Sequence edits in a minibinder for ribosomal protein uS19

The target is small ribosomal subunit protein uS19.

Target sequence: MARSVWKGPFVELSLLRKAEDAQEASSNKPIKTWSRRSTILPQFVGLTFNVYNGHKFIPVSVSEEMVGHKLGEFAPTRTFPGHAADKKGKR

Starting minibinder, the first parent sequence: DDSSSKYKSLLRFKGEFPGGKLRVMILKKGKKYNVKIFLTITKGDYAGVEMKDLNLNEKEVKKFLKKFKKILKKYAPYFKKYEYKEYKQ

All structures and binding outcomes here come from computed models of the complex, not from measurements.

Q: Is the binder mutant L27Y/F38L/E50D expected to keep, gain or lose binding to the target?

A: It is likely to lose a great deal. In the parent sequence, binder L27 rests against target E64, binder F38 sits on target L41, P42, V67 and G68, and binder E50 has no steady partner. The mutant cannot be placed reliably on the target. Taking an aromatic ring off that nonpolar patch is a plausible cause, but the edits are not separated here. None is kept.

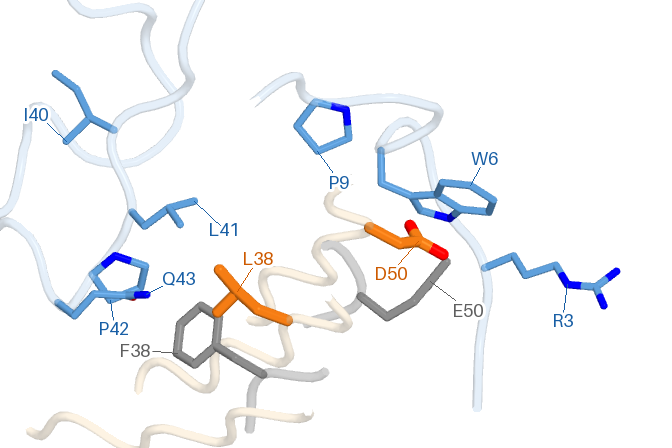
Binder edits F38L/E50D near target W6, P9, L41 and P42, with old side chains gray, new ones orange and target residues blue. The close-ups each come from a single predicted structure, whose polar contacts are dashed; a bond that most other predictions lack is treated as absent in the text.

Q: Is the K6H mutant predicted to bind the target more tightly than the parent sequence does?

A: No, much less tightly in the model, so lysine stays. Binder K6 lies in a loop and makes no consistent target contact, yet histidine there leaves the binding arrangement uncertain. The contacts do not explain this loss.

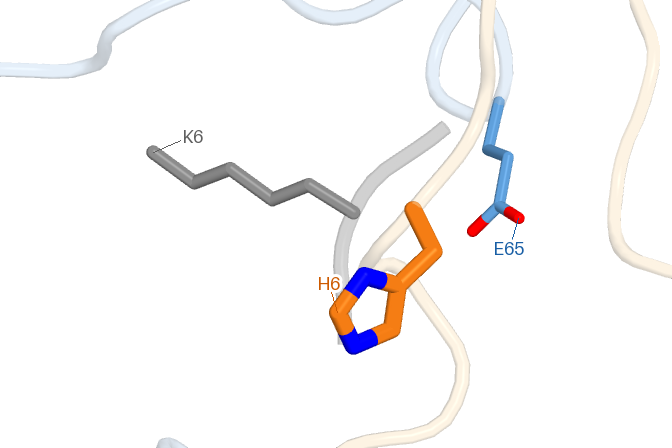
Binder edit K6H, shown with target E65.

Q: Is it correct to say that the E50Y mutant outperforms the parent sequence in predicted binding?

A: Incorrect; it underperforms and is dropped. Binder E50, on strand 4, has no steady hold on the target. The tyrosine mutant yields no dependable complex, so there is no particular interaction to blame.

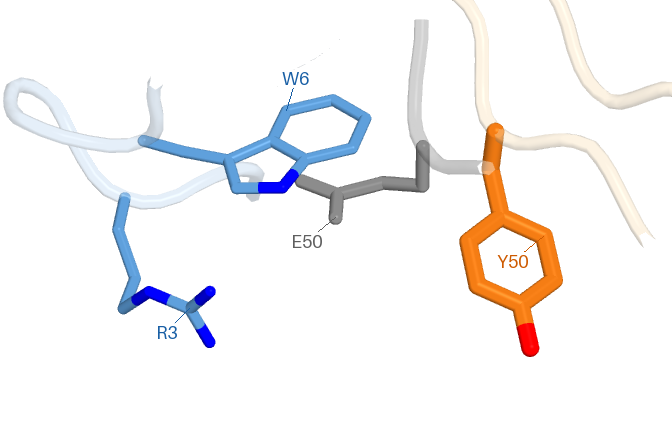
Binder edit E50Y, shown with target R3 and W6.

Q: Where does the Y46N mutant land relative to the parent sequence?

A: Far below it in the predictions, and tyrosine stays. Binder Y46, on strand 4, lies against target F10, whereas the mutant finds no convincing position on the target. Asparagine is small and polar, and probably cannot replace the broad contact between two aromatic rings.

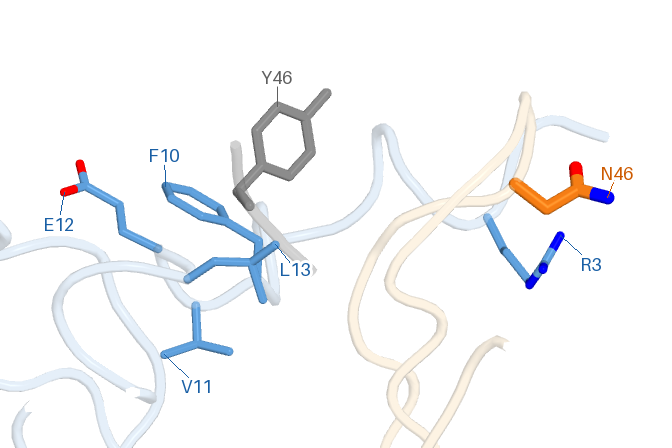
Binder edit Y46N, overlaid on the parent's pose, near target R3, F10, V11, E12 and L13.

Q: Is modelled binding to the target worse or better with D45H?

A: Worse, so the edit is set aside. Binder D45, in a loop, forms a backbone-to-backbone hydrogen bond with target L13, and the mutant's placement is uncertain. Histidine has the same backbone groups, so the loss may reflect a change in loop shape or the missing negative charge.

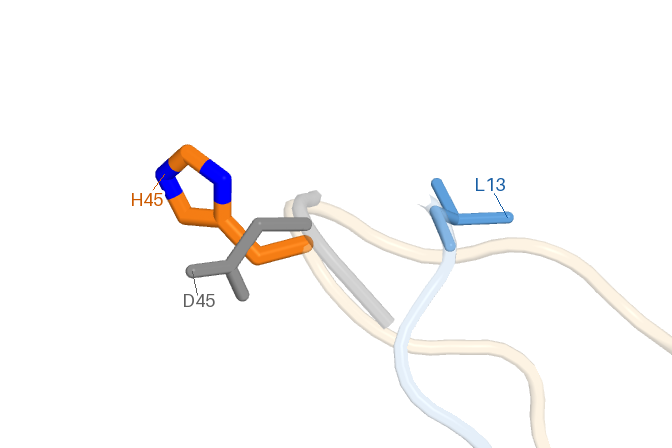
Binder edit D45H beside target L13.

Q: Should we expect the V24I mutant to keep, gain or lose binding?

A: It is likely to keep it, and the parent sequence stays as it is. Neither valine nor isoleucine at this strand 2 position makes steady contact with the target. An extra carbon on a similar branched side chain appears to matter little here.

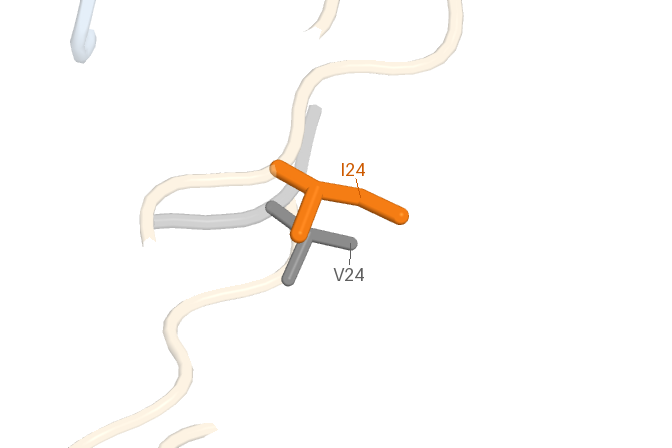
Binder edit V24I, with no target residue close enough to draw.

Q: Does the K6R mutant bind more tightly than the parent sequence in the model?

A: No, it is predicted to bind less tightly and is not kept. Arginine preserves the positive charge of binder K6, but the mutant has no trustworthy bound structure. It fares less badly than histidine, though charge alone seems insufficient. Since the lysine has no steady target partner, the preference remains unexplained.

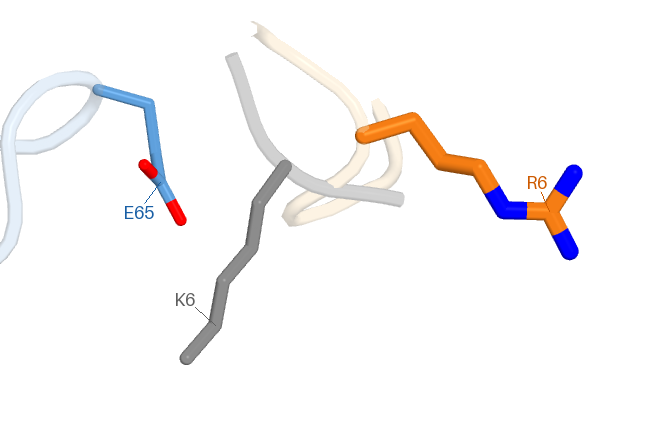
Binder edit K6R, shown with target E65.

Q: Is it correct to say that the R23Y mutant outperforms the parent sequence in computed binding?

A: Correct; it outperforms it, and R23Y joins the parent sequence. Binder R23, on strand 2, lies across target L41, P42 and Q43 and hydrogen bonds to Q43. Tyrosine covers the same residues but hydrogen bonds to target E20 instead. Binder R12 also gains contact with target V45. The flat ring probably suits the leucine and proline surface better than a flexible, charged chain, while its hydroxyl can still serve a polar partner.

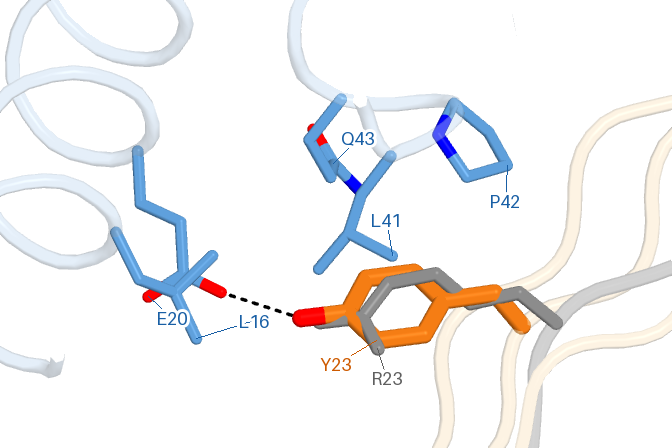
Binder edit R23Y among target L16, E20, L41, P42 and Q43.

Q: Where does the Y23A/T42L/V49D mutant land relative to the parent sequence?

A: Far below it in predicted binding, so all three edits are discarded. Alanine removes the binder's Y23 ring from target L41, P42 and Q43. Binder T42 only grazes target L13, while binder V49 nestles against target P9, F10, V11 and T39, with a backbone hydrogen bond to P9. The mutant has no reliable placement. Losing the ring and putting a charge into a largely nonpolar site could both contribute.

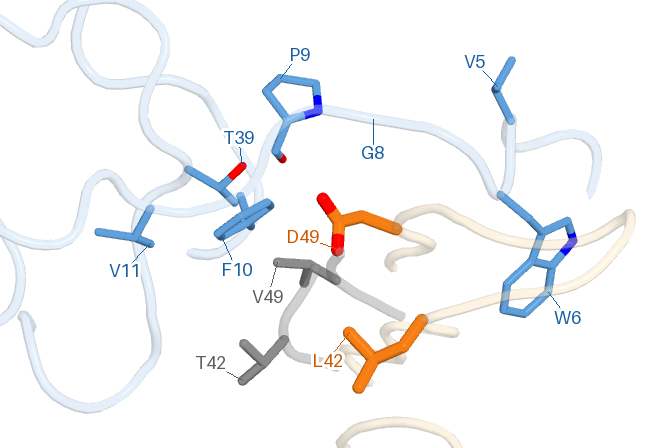
Binder edits T42L/V49D, shown with target W6, P9, F10, V11 and T39.

Q: Is predicted binding worse or better with L27Q/V49L/E50I?

A: Much worse, and the parent sequence stands. Before the edits, binder L27 touches target E64, binder V49 occupies the site around target P9 and V11, and binder E50 leans on target W6. Afterward, no credible complex emerges. Leucine branches farther from the backbone than valine and may fit position 49 poorly, but either accompanying edit could be responsible.

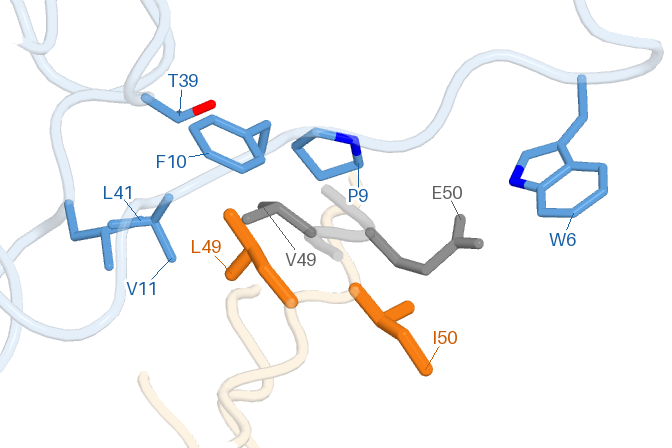
Binder edits V49L/E50I near target W6, P9, F10, V11, T39 and L41.

Q: Is the K21A/E50R/K81M mutant expected to keep, gain or lose binding?

A: It is likely to lose binding by a wide margin and is dropped. Binder K21 and K81 form salt bridges with target E20 and E24, respectively, which alanine and methionine cannot make. E50R also reverses the charge next to target W6. The lost charge pairs may matter, but the mutant's pose is unresolved, and every mutant so far that replaces binder E50 has also fallen short.

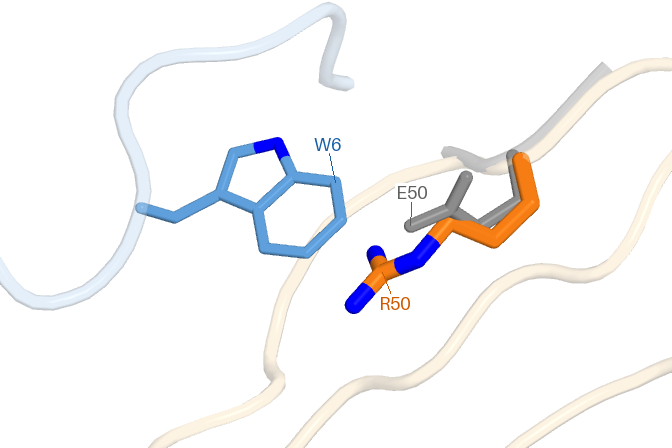
Binder edit E50R, overlaid on the parent's pose, beside target W6.

Q: Is the T42I mutant computed to bind more tightly than the parent sequence?

A: No, about as tightly in the model, so threonine remains. On binder strand 3, isoleucine turns a glancing touch with target L13 into fuller contact. The two nonpolar side chains are chemically well matched, but that brings no clear gain by itself.

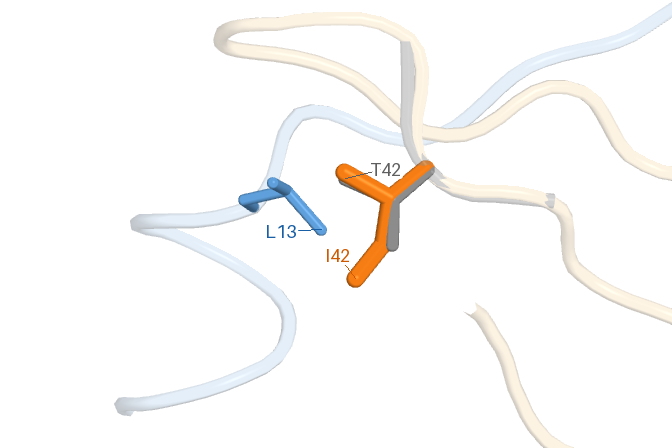
Binder edit T42I beside target L13.

Q: Is it correct to say that the S9N mutant outperforms the parent sequence in modelled binding?

A: Incorrect; it underperforms, and serine stays. Both serine and asparagine at this strand 1 position hydrogen bond to target E64. Elsewhere, however, binder M51 loses contact with target P9. The longer side chain may preserve its bond at the cost of shifting how the binder sits.

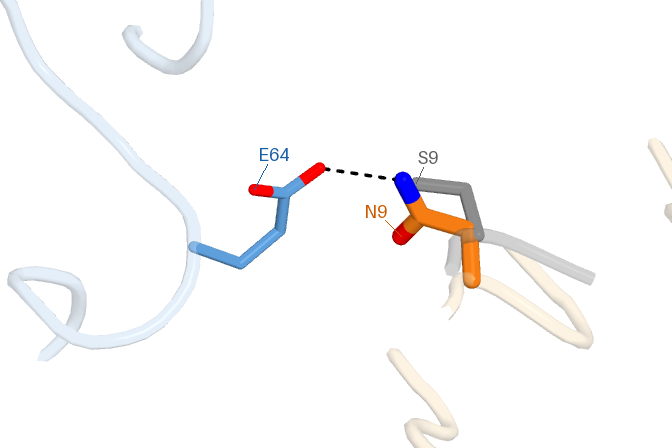
Binder edit S9N beside target E64.

Q: Where does the M51R mutant land relative to the parent sequence?

A: Above it in the predictions, so M51R is carried forward with R23Y. Binder M51, on strand 4, touches target P9. Arginine instead settles against target G68 and hydrogen bonds to its backbone. Its long side chain ends in hydrogen bond donors that methionine lacks, which plausibly explains the gain, even though binder E16 now comes close to the similarly charged target E20.

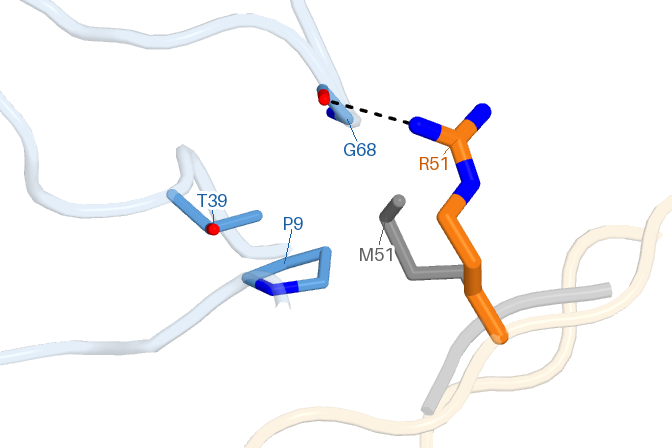
Binder edit M51R near target P9, T39 and G68.

Q: Is computed binding worse or better with T40L/T42I/V49I?

A: Much better, and all three edits enter the parent sequence. Binder T40 touches target L41, whereas leucine reaches target V11 as well. Binder I42 firms up contact with target L13. Binder I49 retains valine's backbone bond to target P9 and its contacts with P9, F10 and T39, and regains target V11. Elsewhere, binder K14 gains a hydrogen bond to target Q43, binder K21 meets target L16, and binder D45 forms a salt bridge with target R3.

Together, the larger nonpolar side chains probably fill the space over the target's hydrophobic surface more completely. T42I alone changes little in an earlier parent, which points toward the other two edits or the combination.

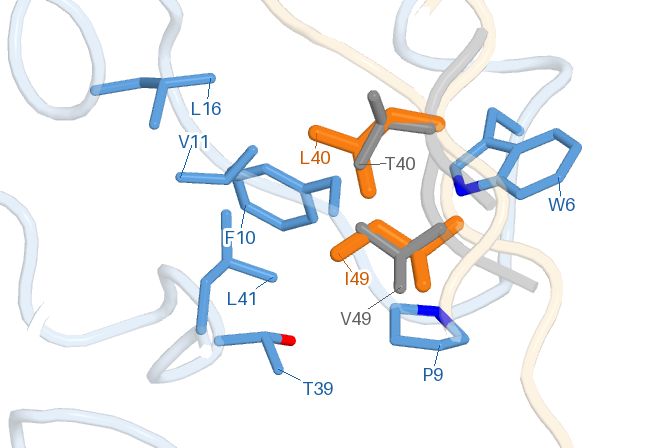
Binder edits T40L/V49I among target P9, F10, V11, L16, T39 and L41.

Q: Should we expect the L40I mutant to keep, gain or lose binding?

A: It is likely to lose heavily, so leucine stays. Isoleucine at binder position 40 still touches target L41 but misses target V11. The salt bridges from binder K14 to target E20 and binder D45 to target R3 disappear, and binder K36 leaves target V67, although binder E50 picks up target W6. Leucine and isoleucine are the same size, so shape appears decisive. Like the earlier threonine, isoleucine branches next to the backbone, and neither reaches target V11.

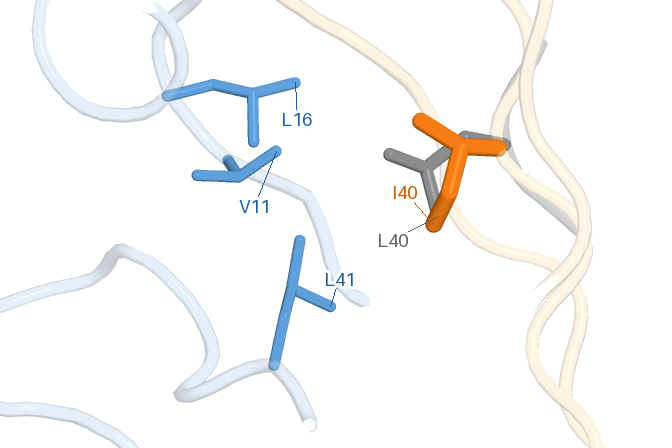
Binder edit L40I near target V11, L16 and L41.

Q: Is the G48L mutant predicted to bind more tightly than the parent sequence?

A: No, less tightly in the model, and glycine is retained. Binder G48, on strand 4, brushes target W6, P9 and F10. Leucine presses against target W6, but binder K43 and Y46 lose their own contacts with that ring, and the salt bridge from binder D45 to target R3 breaks. The added bulk seems to displace more than it contributes.

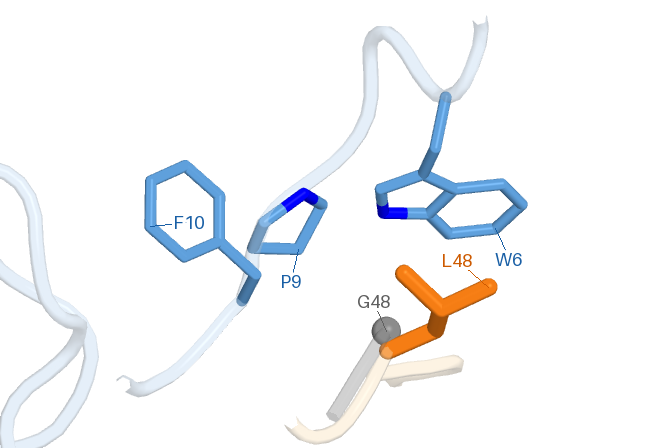
Binder edit G48L near target W6, P9 and F10.

Q: Is it correct to say that the K14R/K43A/Y46F mutant outperforms the parent sequence in predicted binding?

A: Incorrect; performance is on par, and the edits are not adopted. Binder R14 still touches target Q43 but lacks lysine's hydrogen bond to it and its salt bridge with target E20. Binder A43 gives up target W6 and only skims target M1. Binder F46 keeps tyrosine's contacts with target R3, W6 and F10 and adds A2, while binder F38 loses target L41. The ring at position 46 seems more important than its hydroxyl, though gains and losses among these edits may cancel.

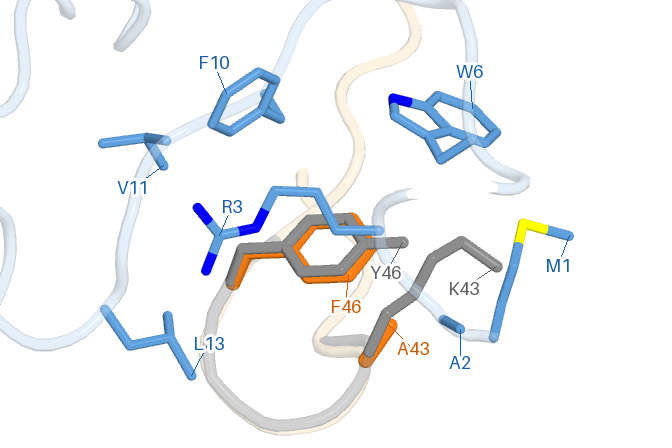
Binder edits K43A/Y46F near target M1, A2, R3, W6 and F10.

The best design overall carries R23Y/T40L/T42I/V49I/M51R and is predicted to bind far better than the starting minibinder, with a confidently modelled interface.

Final sequence: DDSSSKYKSLLRFKGEFPGGKLYVMILKKGKKYNVKIFLLIIKGDYAGIERKDLNLNEKEVKKFLKKFKKILKKYAPYFKKYEYKEYKQ

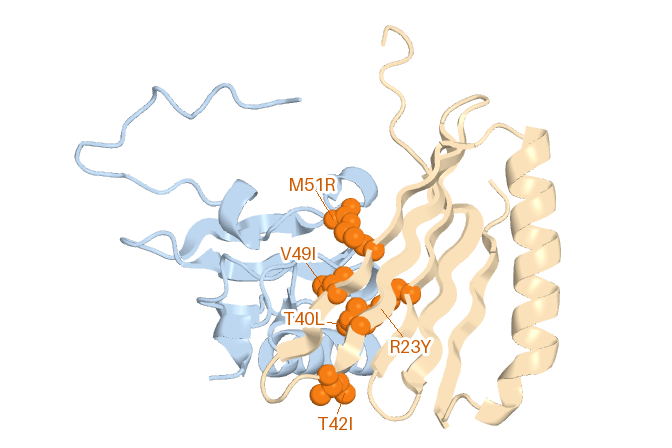
The whole final complex, with the target pale blue, the binder pale orange and side chains that differ from the start as orange spheres.

Against this target, the predictions favor a binder that combines backbone pairing with closely fitted nonpolar side chains. Binder D45, A47 and I49 make backbone hydrogen bonds to target L13, V11 and P9. Beside them, leucine at binder position 40 and isoleucines at 42 and 49 do well as a set, covering target P9, F10, V11, L13 and L41. Tyrosine is favored at binder position 23, over target L41, P42 and Q43, as is an aromatic ring at 46, against target F10. Binder M25 and F38 extend the nonpolar contact to target V67, though neither is tested alone.

Around this core, the models favor serine at binder position 9 for target E64 and arginine at 51 for the backbone of target G68. The best design also pairs binder K14 and K21 with target E20, binder R12 with target E64, and binder D45 with target R3.

The predictions argue against isoleucine at binder position 40, a bulky residue at 48, a small polar residue at 46 and histidine at 45. Aspartate and leucine at 49 are suspect, but appear only alongside other edits. The models also favor leaving binder K6 and E50 in place, for reasons their contacts do not reveal.